# Side-chain swaps in an antibody Fv against an Activator of Hsp90 ATPase 1 family protein

The target was an Activator of Hsp90 ATPase 1 family protein: MAQEPVFQYTHVEAGLVENVVLRPTESSETYPSGWKYTLHLGTLEDLTLVRFDNAHEDTKGHEHHTAAGDVDDVTFPGMEELLVDFWASADEYWEAVGGDPPRPY

The starting Fv, numbered sequentially along each chain, was: VH: EVQLVQSGAEVKKPGESLKISCKGSGYDFTSSFIGWVRQMPGKGLEWMGYIFPVSSRTRYSEKFKVQVTISADKSISTAYLQWSSLKASDTAMYYCARQPGPLSDIPAYDVWGQGTLVTVSS VL: DIVMTQTPLSLSVTPGQPASISCRSSQSVTDEYYGKGLHWYLQKPGQSPQLLIYEASNRFSGVPDRFSGSGSGTDFTLKISRVEAEDVGVYYCMQNYRSPHTFGQGTKVEIK

All structures and binding outcomes described here were computed predictions, not measurements.

## 1. Light-chain Y34W

The modeled complex suggested that light-chain Y34W, in CDR-L1, tightened binding relative to the starting design, which could not be placed reliably on the target. Trp34 lay against target Phe7, Tyr9, Trp87, Arg103 and Pro104, and its larger ring probably covered this aromatic-rich patch better. This design became the reference, the best so far and the basis for further swaps.

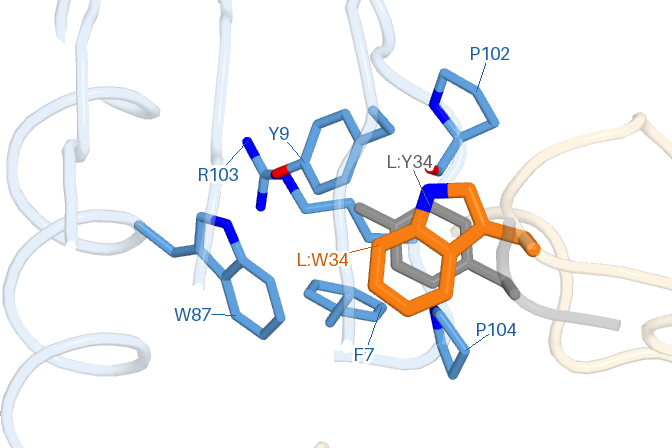
Light-chain Y34W, with the old side chain gray, the new one orange, and target residues including Phe7, Trp87 and Pro104 blue. Only one of the repeated predictions is pictured each time, with dashes for its possible hydrogen bonds; the text counts only contacts that most of the models share.

## 2. Light-chain Y97L

The binder bearing light-chain Y97L was predicted to engage the target far more tightly than the reference did. In CDR-L3, Tyr97 had only grazed target Arg103 and Pro104. Leu97 packed against target Pro102 and formed a backbone-to-backbone hydrogen bond with Arg103, while light-chain Asp31 also reached target Pro102. The smaller side chain may have let the backbones approach. The swap was kept.

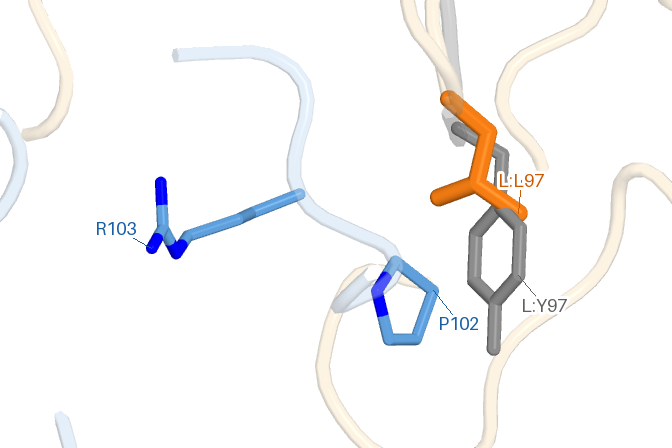
Light-chain Y97L beside target Pro102 and Arg103.

## 3. Heavy-chain L103I

With heavy-chain L103I, the modeled binder appeared to bind about as tightly as the reference. In CDR-H3, Leu103 had touched target Trp35, Met79, Glu80 and Leu83. Isoleucine lost Leu83 and a backbone hydrogen bond to Glu80, but heavy-chain Ser104 supplied a similar bond and heavy-chain Arg57 gained contacts, perhaps compensating. Leucine stayed.

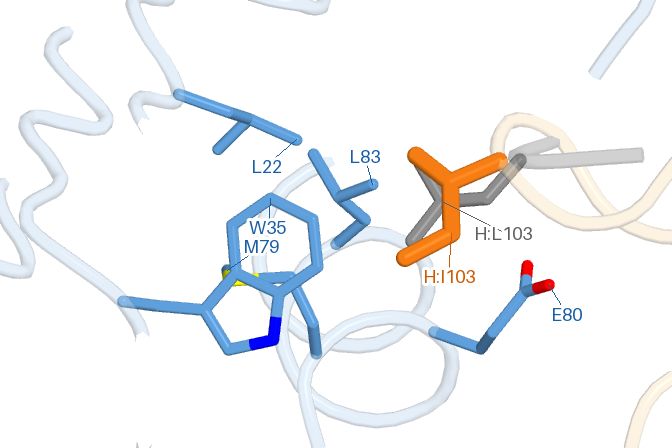
Heavy-chain L103I among target Trp35, Met79, Glu80 and Leu83.

## 4. Heavy-chain P102I+L103K and light-chain W34Y

Upon heavy-chain P102I+L103K and light-chain W34Y, the complex was predicted to form far less readily. In the reference, heavy-chain Pro102 had rested on target Glu80, Leu83, Trp87 and Tyr105, while heavy-chain Leu103 and light-chain Trp34 covered largely nonpolar patches. The variant had no reliable placement, so no single swap could be blamed. All were discarded.

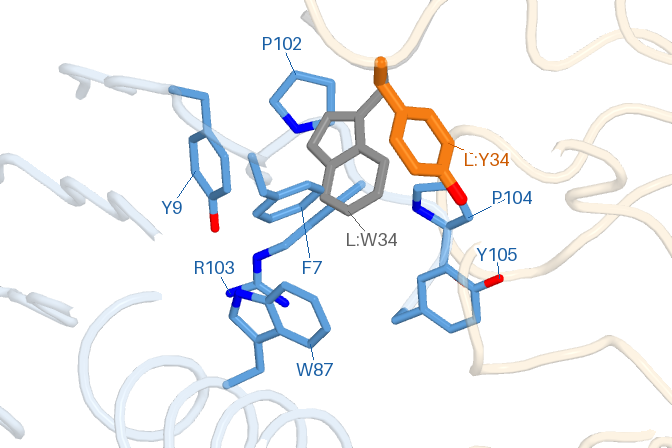
Light-chain W34Y, laid onto the earlier design's pose, near target Phe7, Tyr9, Trp87 and Pro104.

## 5. Heavy-chain R57D

The heavy-chain R57D variant was predicted to associate far less readily than the reference. In CDR-H2, Arg57 had stretched across target Val84 and Ala88. Aspartate reached only Val84, and light-chain His101 lost its hydrogen bond to the backbone of target Pro104. A short, negative side chain probably suited this acidic helix poorly, and arginine was retained.

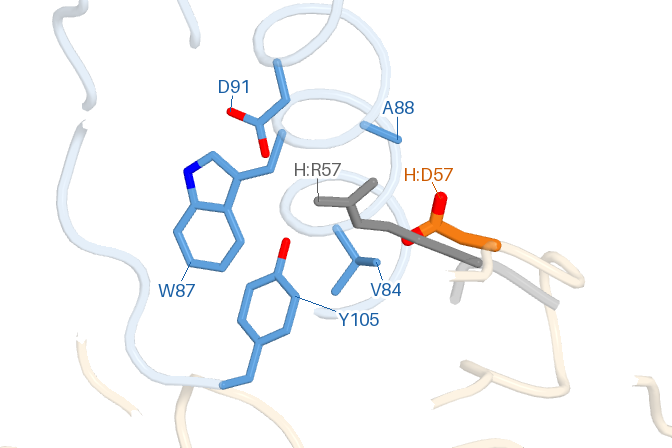
Heavy-chain R57D beside target Val84, Ala88 and Asp91.

## 6. Heavy-chain F52M and light-chain W34Y+L97I

The modeled complex suggested that heavy-chain F52M with light-chain W34Y+L97I greatly loosened binding. In CDR-H2, Met52 kept target Val84 but lost Glu80 and Glu81. Light-chain Tyr34 lost target Tyr9, Arg103, Tyr105 and a hydrogen bond to the Pro102 backbone. Light-chain Ile97 shifted to target Pro104 without the backbone bond to Arg103, and light-chain Arg98 lost its salt bridge to target Asp100. Any of the swaps could have contributed, and none was kept.

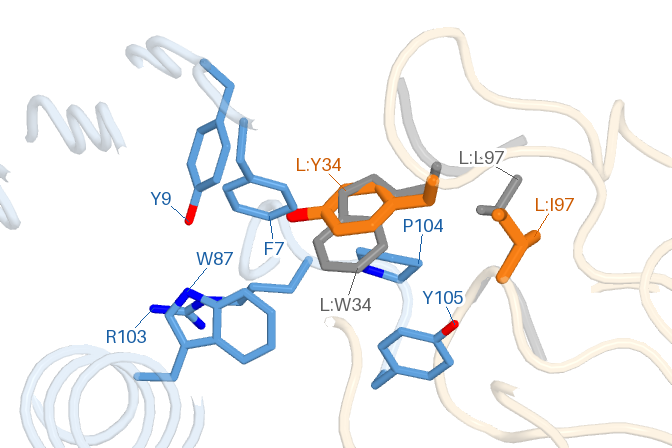
Light-chain W34Y+L97I, with the old binder laid onto the new pose, near target Phe7, Trp87 and Pro104.

## 7. Light-chain D31R

The binder bearing light-chain D31R was predicted to engage the target less tightly than the reference did. In CDR-L1, Arg31 preserved aspartate's packing against target Pro102 and added a hydrogen bond to its backbone. However, light-chain Leu97 lost its hold on target Pro102 and Arg103, and heavy-chain Gly101 lost its backbone bond to target Tyr105. These losses apparently outweighed the local gain, so aspartate stayed.

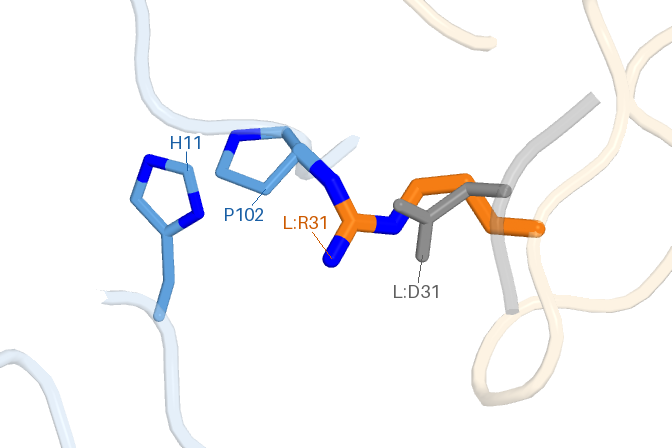
Light-chain D31R near target His11 and Pro102.

## 8. Heavy-chain V54Y

With heavy-chain V54Y, predicted binding was about as tight as before. In CDR-H2, Val54 had touched target Glu81, and tyrosine also reached Pro77. The extra packing brought no evident benefit, and the reference stood.

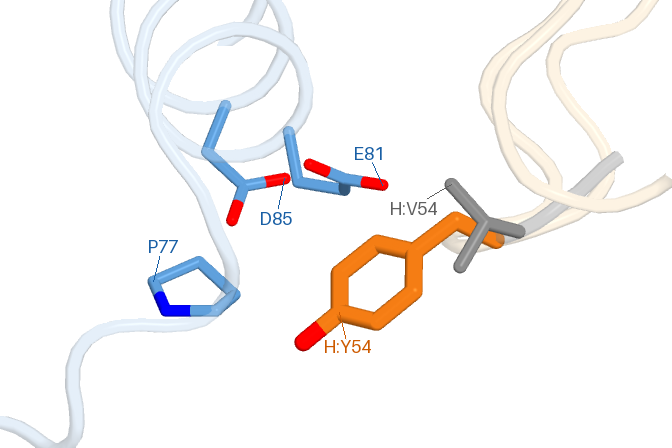
Heavy-chain V54Y near target Pro77, Glu81 and Asp85.

## 9. Light-chain N96D

Upon light-chain N96D, the complex was predicted to form less readily. In CDR-L3, Asn96 had brushed target Arg103 and Pro104, whereas aspartate brushed only Pro104. Such marginal contacts did not explain the decline. The swap was dropped.

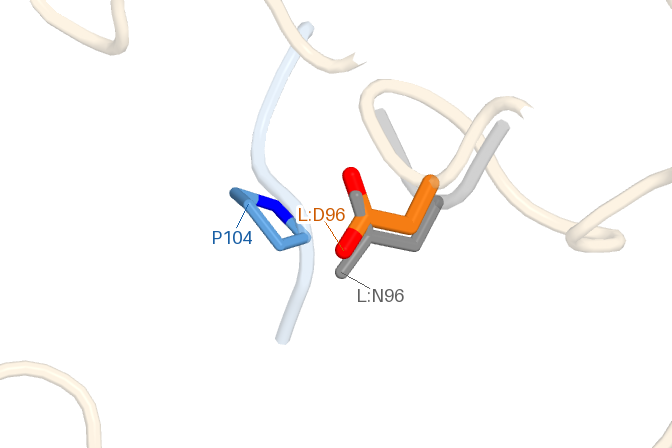
Light-chain N96D beside target Pro104.

## 10. Light-chain Y33W

The light-chain Y33W variant was predicted to associate about as readily as the reference. In CDR-L1, Tyr33 had leaned on target Tyr9, and tryptophan added Gln8. A larger ring seemed to offer little here, and it was not adopted.

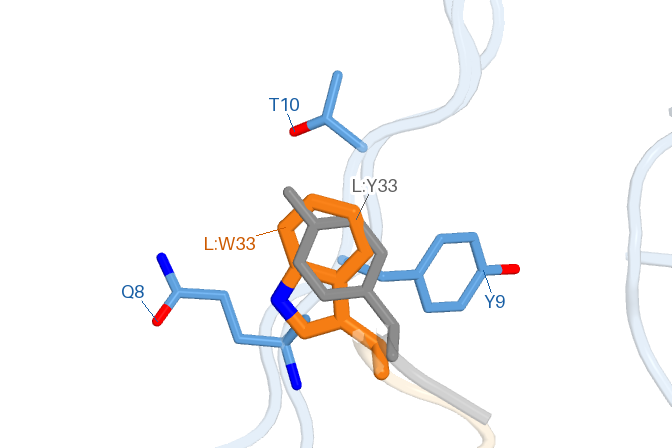
Light-chain Y33W alongside target Gln8, Tyr9 and Thr10.

## 11. Heavy-chain F52Y+R59E and light-chain N96S

The modeled complex suggested that heavy-chain F52Y+R59E with light-chain N96S left binding essentially unchanged. In CDR-H2, Tyr52 kept phenylalanine's packing and added a hydrogen bond to target Glu80, while Glu59 replaced a salt bridge to target Asp91 with a close pairing of negative charges. Light-chain Ser96 remained marginal. Heavy-chain Tyr50 and Arg57 gained hydrogen bonds to the target Tyr105 backbone, but heavy-chain Leu103 lost its bond to target Glu80. Gains and losses may have canceled, and the reference stood.

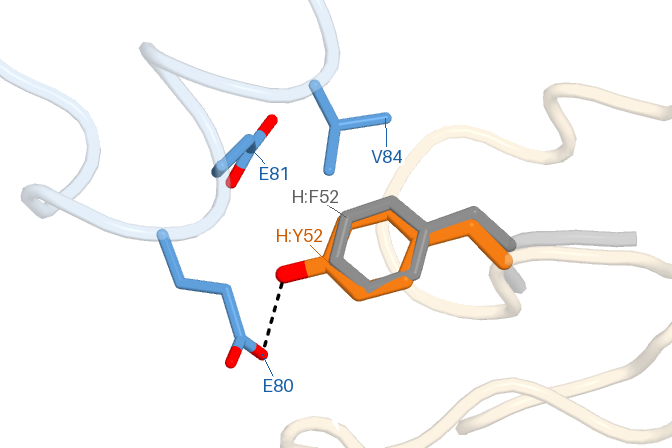
Heavy-chain F52Y beside target Glu80, Glu81 and Val84.

## 12. Heavy-chain F33A

The binder bearing heavy-chain F33A was predicted to engage the target about as tightly as the reference did. In CDR-H1, Phe33 had contacted target Val84 and Tyr105, whereas alanine made no lasting contact. Heavy-chain Val54 and Phe52 picked up those target residues, which may explain why the ring was dispensable. The swap was not kept.

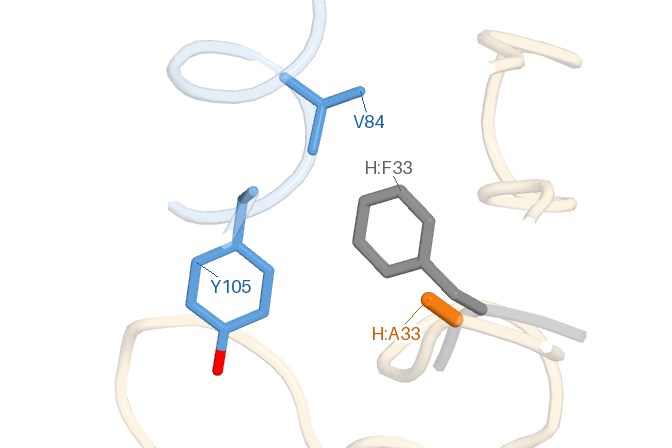
Heavy-chain F33A near target Val84 and Tyr105.

## 13. Heavy-chain L103Y

With heavy-chain L103Y, the modeled binder appeared to bind less tightly. Tyrosine retained target Trp35 and Glu80 and reached Phe7 and Leu22, but gave up Met79, Leu83 and the backbone bond to Glu80. Since isoleucine had been tolerated, this site seemed to prefer a medium aliphatic side chain that stayed against target Met79. Leucine remained.

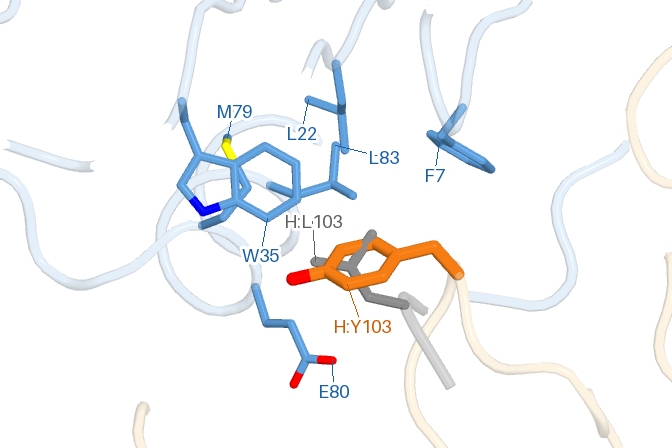
Heavy-chain L103Y among target Phe7, Leu22, Trp35 and Met79.

## 14. Heavy-chain P100Q and light-chain Y33V+G37Q

Upon heavy-chain P100Q and light-chain Y33V+G37Q, the complex was predicted to form more readily. In CDR-H3, Gln100 kept proline's backbone hydrogen bond to target Tyr105. In CDR-L1, Val33 touched target Phe7 as well as Tyr9, and Gln37 met target Pro104 where glycine had made no stable contact. Heavy-chain Pro102 gained target Val84, although light-chain Trp34 lost target Tyr9. Fuller packing plausibly helped, but no swap could be credited alone. This design became the reference.

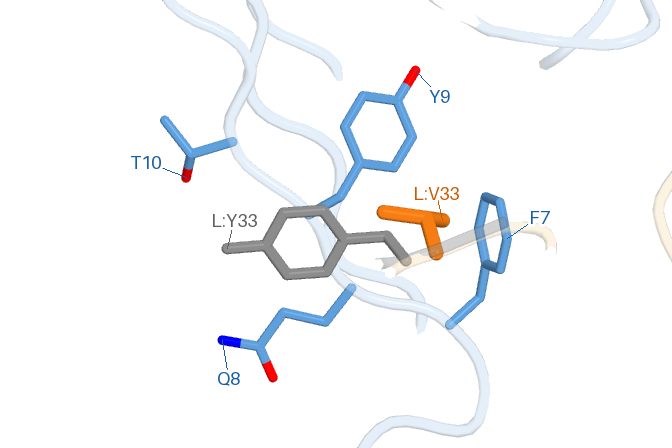
Light-chain Y33V alongside target Phe7, Gln8, Tyr9 and Thr10.

## 15. Heavy-chain V54G

The heavy-chain V54G variant was predicted to associate about as readily as the new reference. Glycine nearly lost valine's contact with target Glu81, but heavy-chain Ser55 took it up and hydrogen-bonded to target Asp85, possibly making up the difference. Valine stayed.

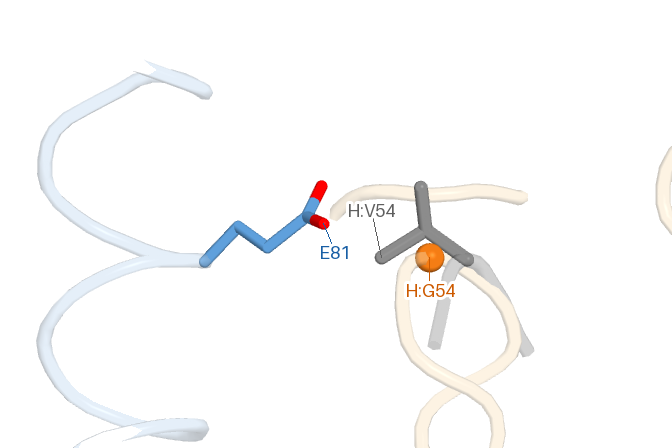
Heavy-chain V54G beside target Glu81.

## 16. Heavy-chain P102L

The modeled complex suggested that heavy-chain P102L greatly loosened binding. This CDR-H3 proline had nestled among target Glu80, Leu83, Val84, Trp87 and Tyr105. Leucine gained a backbone hydrogen bond to Glu80 but packed against only Trp87 and Tyr105. The compact proline ring probably both fitted the helix surface and held the loop in shape. The swap was rejected.

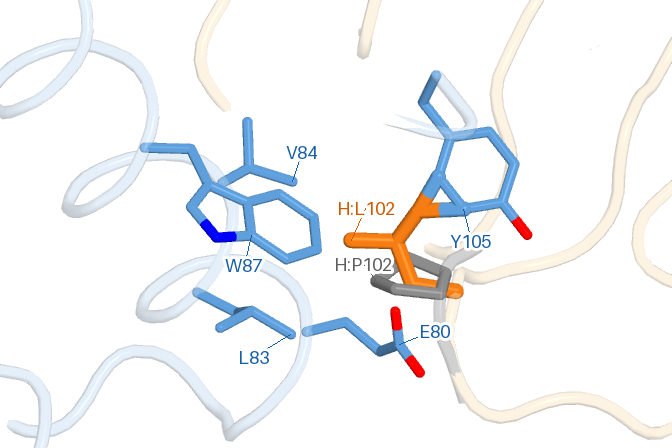
Heavy-chain P102L among target Glu80, Leu83, Val84, Trp87 and Tyr105.

## 17. Light-chain N96D

The binder bearing light-chain N96D, now built on design 14, was predicted to engage the target about as tightly as that reference did. Aspartate again only skimmed target Pro104, and heavy-chain Arg57 lost target Val84. The contrast with design 9 suggested a dependence on surrounding residues, though the contacts did not show how. Asparagine stayed.

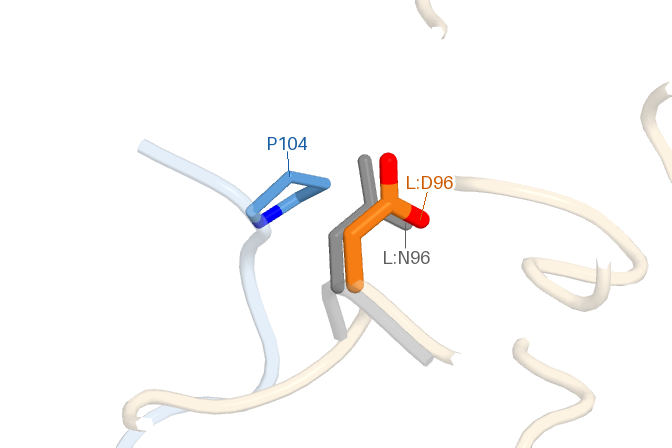
Light-chain N96D near target Pro104.

## 18. Heavy-chain V54H

With heavy-chain V54H, the modeled binder appeared to bind about as tightly as the reference. Histidine lay against target Glu81, as valine had. Heavy-chain Ser31 gained a hydrogen bond to that glutamate, while heavy-chain Asp28 brought a like charge near it and some packing elsewhere was lost. These effects may have balanced, and the swap was not kept.

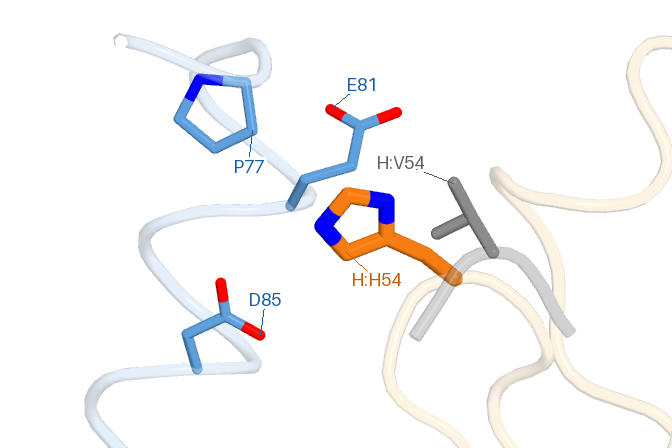
Heavy-chain V54H near target Pro77, Glu81 and Asp85.

## What the predictions favored

Design 14 was the best overall, with a confidently modeled interface and far better predicted binding than the start. It carried heavy-chain P100Q and light-chain Y33V+Y34W+G37Q+Y97L.

Its sequence was: VH: EVQLVQSGAEVKKPGESLKISCKGSGYDFTSSFIGWVRQMPGKGLEWMGYIFPVSSRTRYSEKFKVQVTISADKSISTAYLQWSSLKASDTAMYYCARQQGPLSDIPAYDVWGQGTLVTVSS VL: DIVMTQTPLSLSVTPGQPASISCRSSQSVTDEVWGKQLHWYLQKPGQSPQLLIYEASNRFSGVPDRFSGSGSGTDFTLKISRVEAEDVGVYYCMQNLRSPHTFGQGTKVEIK

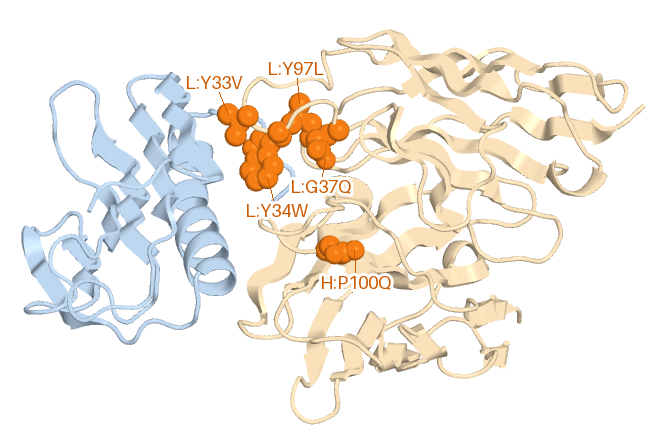
The final complex, with the target pale blue, the binder pale orange, and side chains that differ from the start as orange spheres.

In the light chain, the predictions favored tryptophan at 34, bridging target Phe7, Trp87 and the loop from Pro102 to Tyr105, and leucine at 97, whose backbone paired with that loop. Light-chain Val33 and Gln37 and heavy-chain Gln100 were favored as a group. In the heavy chain, the target's helix called for compact proline at 102, a medium aliphatic side chain at 103, and long, positive arginine at 57, which formed a salt bridge with target Asp85 in the final model. Heavy-chain position 54 tolerated widely different sizes.

The predictions argued against aspartate at heavy-chain 57, leucine at heavy-chain 102, tyrosine at heavy-chain 103 or light-chain 34 and 97, and arginine at light-chain 31. They favored preserving the close nonpolar fit and the backbone bonds to the target's loop over adding contacts at the edges.